Q: What surface does the binder cover on this target, a LuxR C-terminal-related transcriptional regulator from Nocardioides?

The target sequence is MDDTATKVRIVPDRTTLNILSALARGKTVAEAATSCNVSESTLRRKIALLRRQWGVDSTVQVVVIAVRRGLI

The starting binder, a 94-residue minibinder, is SELSEEERERMVEEIYRRVRKRFPGFSPEAIKKLARFLMNDDFFRAVFPEPPKSPEEKKRQILELMFQILAYLRRKGGSLEGFVRLIEAEEEEQ

Folding the sequences together gives this model.
């Protein structure tokens, strides 16, 4: 299975997209977690999973990619 | 990654002039901080998998990214200062 190309093209679930949108608009981790009805731990876990799935090292890179692709 | 500090700042000023014309109303300081951050090779490579073939191509790619981010912020009512804070938090982590 070719996981590299698939990971770059994986569309995050709605909760993760809402988290990315909140962060991109300037909310802190605490604010984003509250607005998305998740714990900060869950928020971090979802972002870490997406970083792995997309092969990137930082939350900012994930957010920028999401913006470029129109996912948020 | 081969740009001198002086060359990077000249590119930042050129990017700022182009961004200001298309997206007036954003803080010059925030625009320049974003531009400097996007020139970081680690972040740049994650967004543009093909490396630029020239400083002019790098500038064009950064401008494209700046336009996409700022258009997003304007569309969503977000703040550039908030976006810069996200960047600064990531730098502290690294």
């Amino acid at each position: 299975m070719d996981d590299t190309a698939t990971k770059v093209r994986i569309v995050p679930d709605r909760t993760t997209l809402n988290i990315l949108s909140a962060l991109a608009r300037g909310k802190t981790v605490a604010e984003a977690a509250t607005s998305c009805n998740v714990s900060e731990s869950t928020l971090r876990r979802k972002i870490a999973l997406l970083r792995r799935q997309w092969g990137v090292d930082s939350t900012v890179q994930v957010v920028v990619i999401a913006v470029r692709r129109g996912l948020i | 990654s081969e740009l001198s500090e002086e060359e990077r700042e000249r590119m930042v000023e050129e990017i700022y002039r182009r961004v200001r014309k298309r997206f007036p109303g954003f803080s010059p300081e925030a625009i320049k901080k974003l531009a400097r951050f996007l020139m970081n090779d680690d972040f740049f490579r994650a967004v543009f998998p093909e490396p630029p073939k020239s400083p002019e191509e790098k500038k064009r790619q950064i401008l494209e990214l700046m336009f996409q981010i700022l258009a997003y912020l304007r569309r969503k009512g977000g703040s550039l200062e908030g976006f810069v804070r996200l960047i600064e938090a990531e730098e502290e982590e690294q």

A: It covers a largely nonpolar helical patch formed by the target's Val60, Val63, Val64 and Val67, with Ala24 alongside. Polar target residues, including Ser21, Arg25, Thr59, Gln61 and Arg68, line the edges. All structures and binding effects here come from computation, not experiment.

Q: Each change is to the binder and is compared with the working design, the best so far. What does p.Gln94Met do?

A: Gln94, the C-terminal residue, has no lasting target contact. The design performs about the same in silico and is set aside. Methionine finds no partner either.

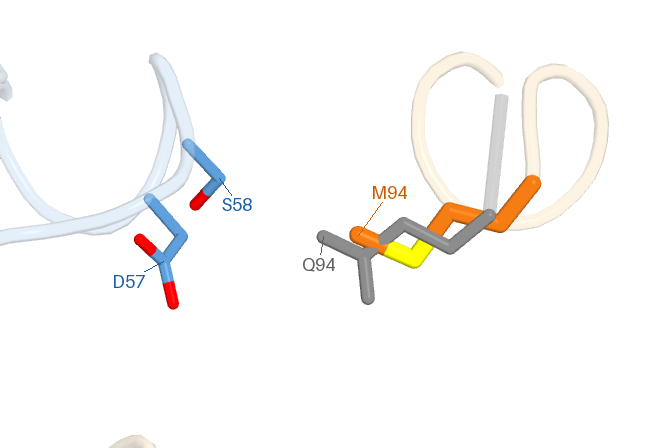
The change p.Gln94Met near target Asp57 and Ser58, with the old side chain gray, the new one orange and target residues blue. The close-ups each come from a single predicted structure, whose polar contacts are dashed; only those that persist from model to model count as bonds in the text.

Q: And p.Arg75Phe, in helix 4?

A: Arg75 only grazes target Ile72. Predicted stability is essentially unchanged, so arginine stays. Phenylalanine makes no steady contact, and binder Lys76 leaves target Arg25 at no evident cost.

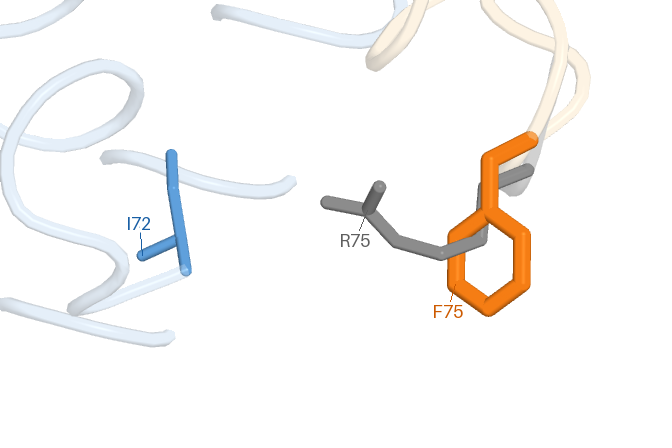
The change p.Arg75Phe beside target Ile72.

Q: What about p.Tyr16Phe, in helix 1?

A: Tyr16 has no persistent contact with the target. This design outperforms the start in silico and becomes the working design. Phe16 makes none either, and binder Val47 stops packing on target Arg68. The contacts don't explain the gain; removing the hydroxyl may suit the binder's own packing.

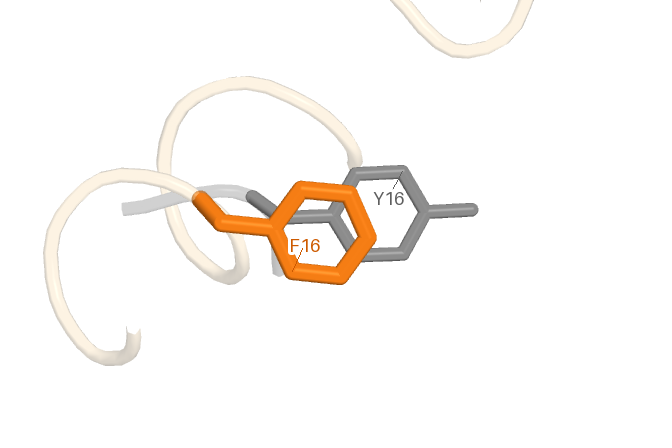
The change p.Tyr16Phe, with no target residue close enough to draw.

Q: How does p.Glu64Asp fare?

A: Glu64, in helix 4, forms a salt bridge with target Arg68. Shortening it has no clear predicted effect, and glutamate is retained. The bridge disappears, as does binder Gln68's hydrogen bond to that arginine, suggesting these polar links contribute little.

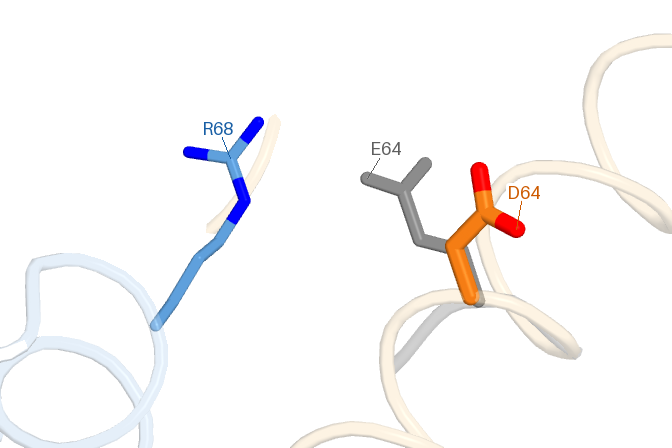
The change p.Glu64Asp beside target Arg68.

Q: What happens with p.Leu86Gly, in helix 5?

A: Leu86 rests against target Val60. The change is predicted to destabilize the complex and is dropped. Glycine has no side chain to cover that valine, and binder Phe43 and Glu90 also lose their packing there. Lost nonpolar burial is a likely cause, along with glycine's poor fit in helices.

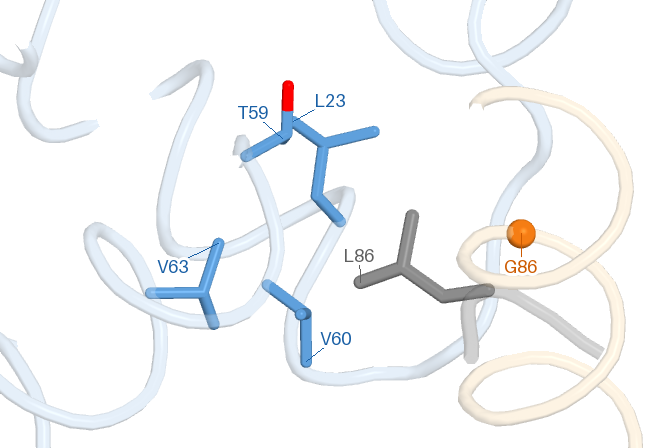
The change p.Leu86Gly near target Leu23, Thr59, Val60 and Val63.

Q: And p.Gly82Ser, in the same helix?

A: Gly82 lies just within reach of target Gly26. The design underperforms in silico, so glycine stays. Serine brushes target Arg25 and Gly26, while binder Phe43 loses target Val60 and binder Ala46 loses target Gln61. Even a small side chain here may shift how the binder sits.

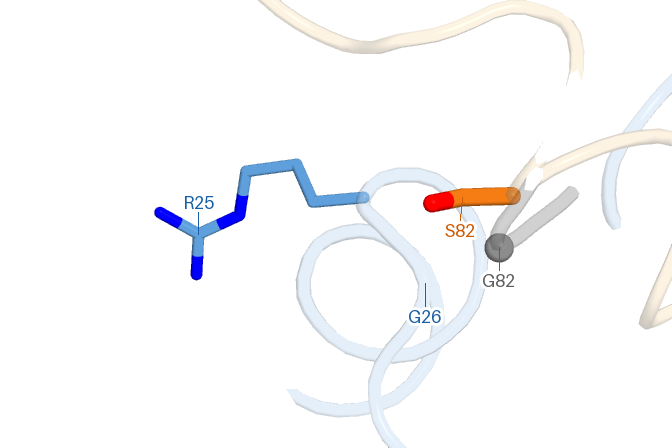
The change p.Gly82Ser beside target Arg25 and Gly26.

Q: What does p.Phe37Val do in helix 2?

A: Phe37 packs against target Val60. The new design outperforms the working design by a wide margin in silico and replaces it. Val37 itself has no steady target contact, but binder Val47 gains target Ile65, binder Leu86 gains target Leu23, and binder Gln68 bonds to target Arg68's backbone instead of its side chain. Binder Glu64's salt bridge and one hydrogen bond from binder Glu90 to target Thr59 are lost. Removing the bulky ring probably lets the surrounding helices settle better.

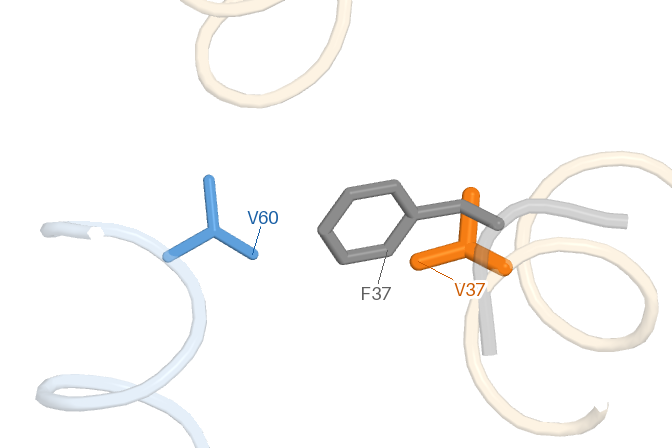
The change p.Phe37Val near target Val60.

Q: How about p.Arg75Trp?

A: Arg75 still just skims target Ile72. The two designs are about level in silico, and arginine remains. Like phenylalanine, tryptophan finds no stable partner, so this position seems peripheral.

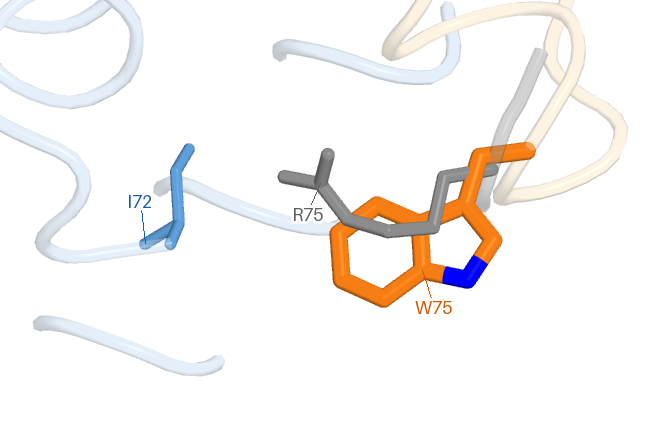
The change p.Arg75Trp beside target Ile72.

Q: What comes of p.Leu38Arg, in helix 2?

A: Leu38 makes only marginal contact with target Val64. The change is predicted to destabilize the complex severely and is discarded. Arg38 has no steady target contact, and binder Phe43, Ala46 and Val47 lose target Val60, Gln61 and Val64, respectively. Binder Glu64's salt bridge returns without rescuing the design. A charge beside this nonpolar patch probably disturbs the seating of helix 3.

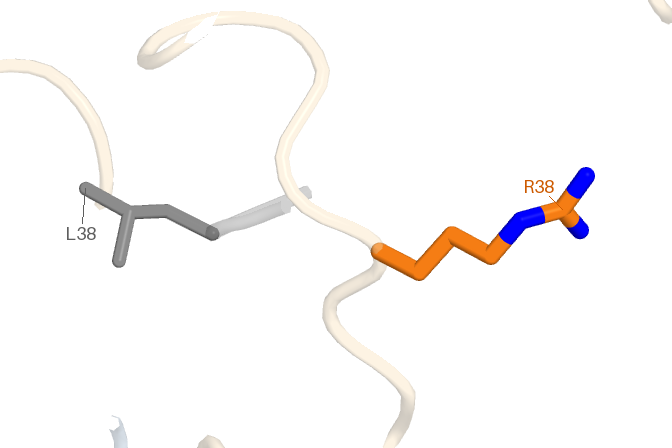
The change p.Leu38Arg, with the old binder laid onto the new pose and no target residue close enough to draw.

Q: And p.Phe83Leu, in helix 5?

A: Phe83 sits against target Ala24, Val63 and Val64. Predicted stability hardly moves, and phenylalanine is kept. Leucine touches the target only lightly, but new contacts elsewhere, including binder Ala46 on target Val56, may compensate.

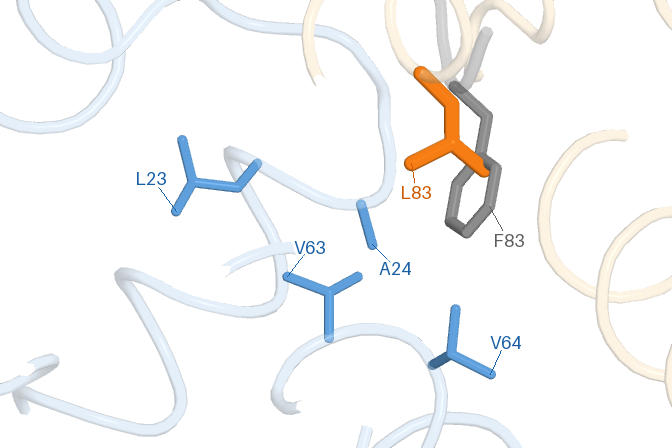
The change p.Phe83Leu near target Leu23, Ala24, Val63 and Val64.

Q: What about p.Leu65Tyr, in helix 4?

A: Leu65 packs on target Val64 and Arg68. In silico the design underperforms, so leucine stays. Tyrosine keeps both contacts and adds target Val67, but binder Ile69 loses target Val64 and binder Tyr72 loses target Val67. The larger ring appears to displace its neighbors.

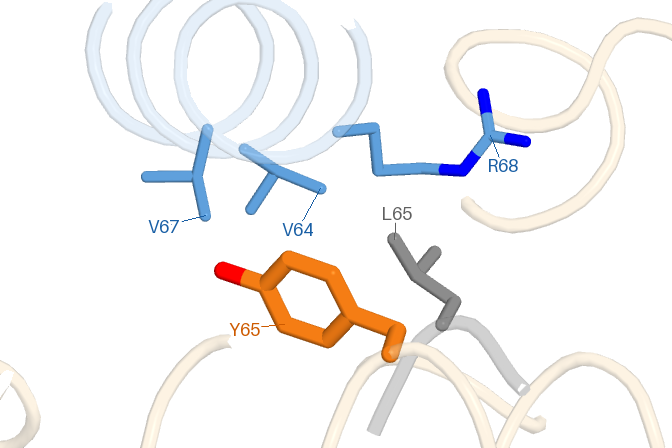
The change p.Leu65Tyr against target Val64, Val67 and Arg68.

Q: How does p.Arg85Met do in helix 5?

A: Arg85 has a glancing contact with target Gly26. The substitution is predicted to destabilize the complex and is not kept. Methionine makes no steady contact, and binder Leu86 loses target Leu23. That loss also occurs in neutral designs, so the cause is unclear.

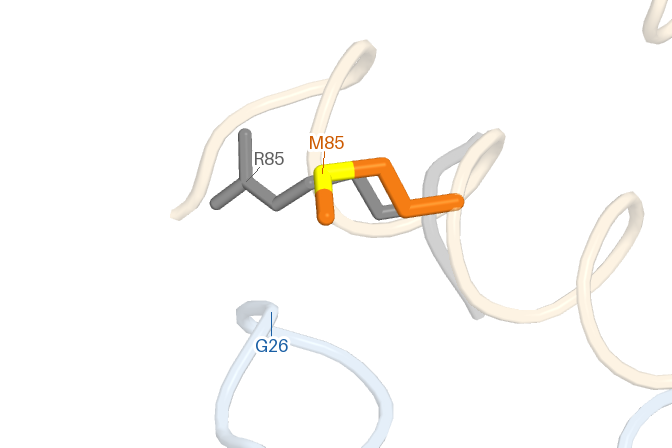
The change p.Arg85Met near target Gly26.

Q: And p.Leu86Phe?

A: Leu86 now lies against target Leu23 and Val60. This design matches the working design in silico without replacing it. Phenylalanine adds target Thr59 and Val63, while binder Phe83 loses target Val64. Taken with the glycine result, this suggests the position needs nonpolar bulk, but leucine supplies enough.

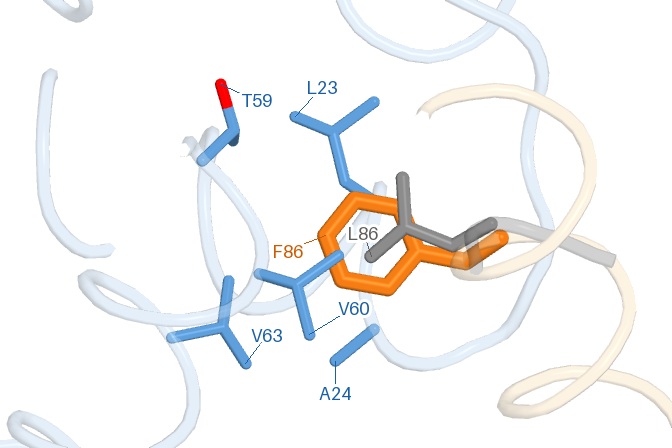
The change p.Leu86Phe among target Leu23, Ala24, Thr59, Val60 and Val63.

Q: What does p.Lys76Tyr do in helix 4?

A: Lys76 runs along target Arg25. No real shift in stability is predicted, and lysine remains. Tyrosine packs on the same arginine, so either side chain seems adequate at this edge.

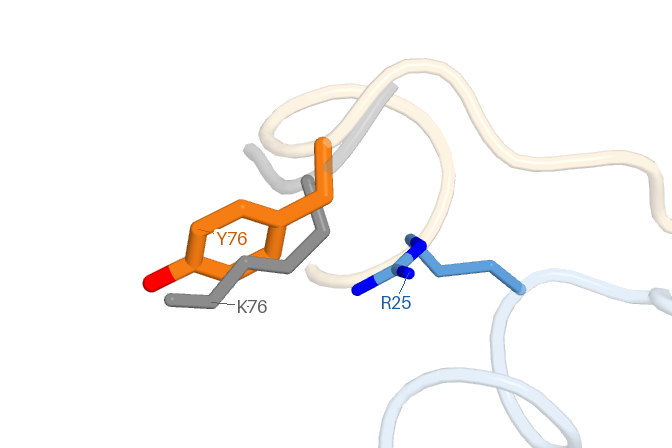
The change p.Lys76Tyr beside target Arg25.

Q: What about p.Phe43Leu, in helix 3?

A: Phe43 spans target Val60, Gln61 and Val64. The design underperforms badly in silico and is dropped. Leucine keeps Gln61 and Val64 but trades Val60 for target Ile65, and binder Glu90 loses hydrogen bonds to target Ser58 and the Val60 backbone. The broad ring probably anchors the binder across both valines in a way leucine cannot.

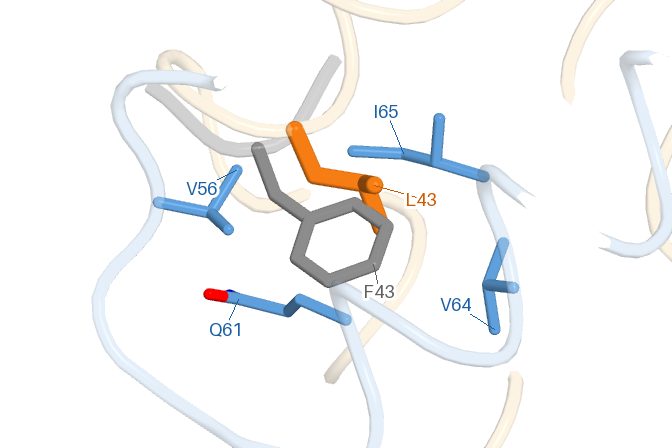
The change p.Phe43Leu near target Val56, Gln61, Val64 and Ile65, with the old binder laid onto the new pose.

Q: And p.Phe83His?

A: Phe83 covers target Ala24, Val63 and Val64. Histidine is predicted to destabilize the complex, so phenylalanine stays. His83 packs on Ala24 and hydrogen-bonds to its backbone, but leaves both valines. Since leucine is tolerated with little contact, polarity is a likelier problem than size.

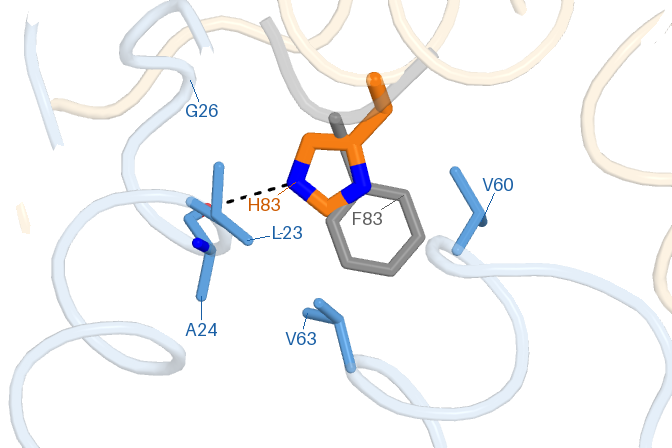
The change p.Phe83His near target Ala24, Val60 and Val63, with the old binder laid onto the new pose.

Q: What happens with p.Leu73Phe, in helix 4?

A: Leu73 lightly touches target Ala24. The design underperforms in silico and is set aside. The ring packs on target Ala24 and Arg25, while binder Leu86 loses target Leu23. Despite the added contact, phenylalanine may be too bulky here.

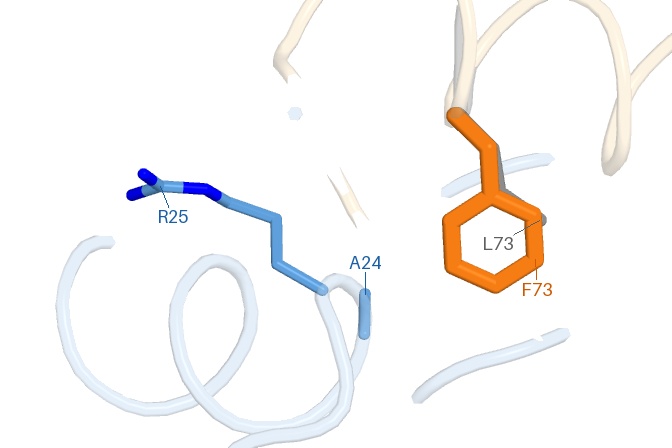
The change p.Leu73Phe beside target Ala24 and Arg25.

Q: And p.Leu73Ile?

A: The comparison is again with Leu73 and its slight contact with target Ala24. Isoleucine is predicted to stabilize the complex and joins the working design. It too only grazes Ala24. Binder Ser79 gains a backbone-to-backbone hydrogen bond with target Arg25, and binder Tyr72 loses target Val67. That bond also forms with phenylalanine, so it cannot alone explain the gain; isoleucine's compact, branched shape may simply fit better.

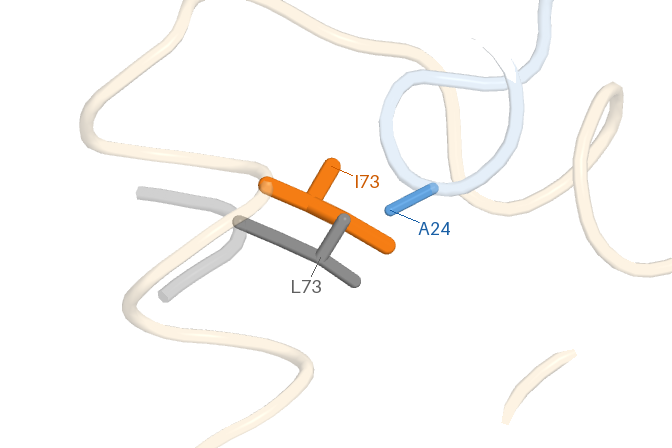
The change p.Leu73Ile beside target Ala24.

Q: What does p.Glu90Tyr do in helix 5?

A: Glu90 packs on target Ser58, Thr59 and Val60, hydrogen-bonding to Ser58 and the backbones of the other two. The design comes out about even in silico, and glutamate is retained. Tyrosine loses those bonds but still packs on Ser58 and Val60, and binder Phe83 takes over from binder Ile87 on Val60. Packing may substitute for the polar links.

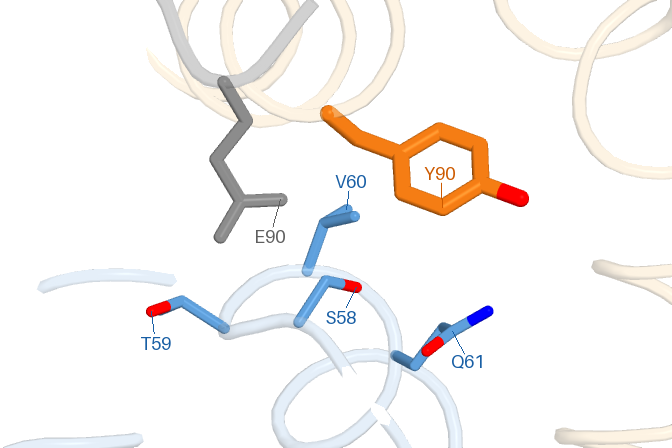
The change p.Glu90Tyr near target Ser58, Thr59, Val60 and Gln61.

Q: Which design is best overall?

A: The one carrying p.Tyr16Phe+p.Phe37Val+p.Leu73Ile. It far outperforms the start in silico and has a confidently predicted interface, although none of its new side chains makes substantial target contact.

Its sequence is SELSEEERERMVEEIFRRVRKRFPGFSPEAIKKLARVLMNDDFFRAVFPEPPKSPEEKKRQILELMFQILAYIRRKGGSLEGFVRLIEAEEEEQ

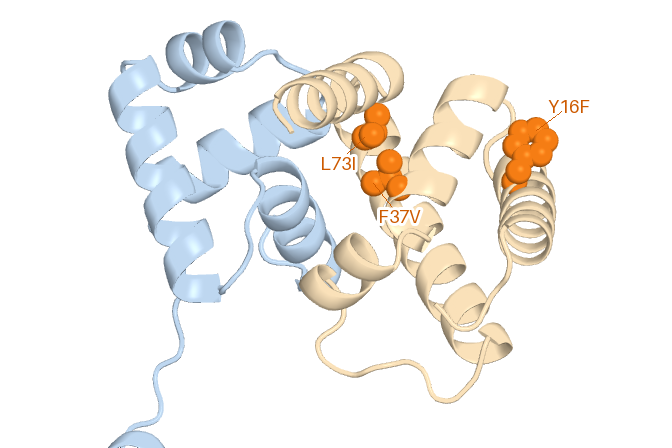
The whole final complex, with the target pale blue, the binder pale orange and the side chains that differ from the start as orange spheres.

Q: What does this target want from a binder?

A: The predictions favor well-seated nonpolar cover over the target's valines. On the binder, that means phenylalanine at 43 across target Val60 and Val64, leucine at 65 against target Val64, and leucine or phenylalanine at 83 and 86, facing target Ala24 and Val60, respectively. Binder Val47, Ile69, Tyr72 and Ile87 extend this surface, though they are never varied.

Around it, the predictions prefer binder Phe16, Val37, Leu38, Ile73, Gly82 and Arg85. Binder positions 64, 75, 76, 90 and 94 tolerate the replacements tried, and the salt bridge to target Arg68 appears dispensable. They disfavor arginine at 38, leucine at 43, histidine at 83, glycine at 86 and aromatic rings at 37, 65 and 73, where bulk seems to cost more than its contacts return.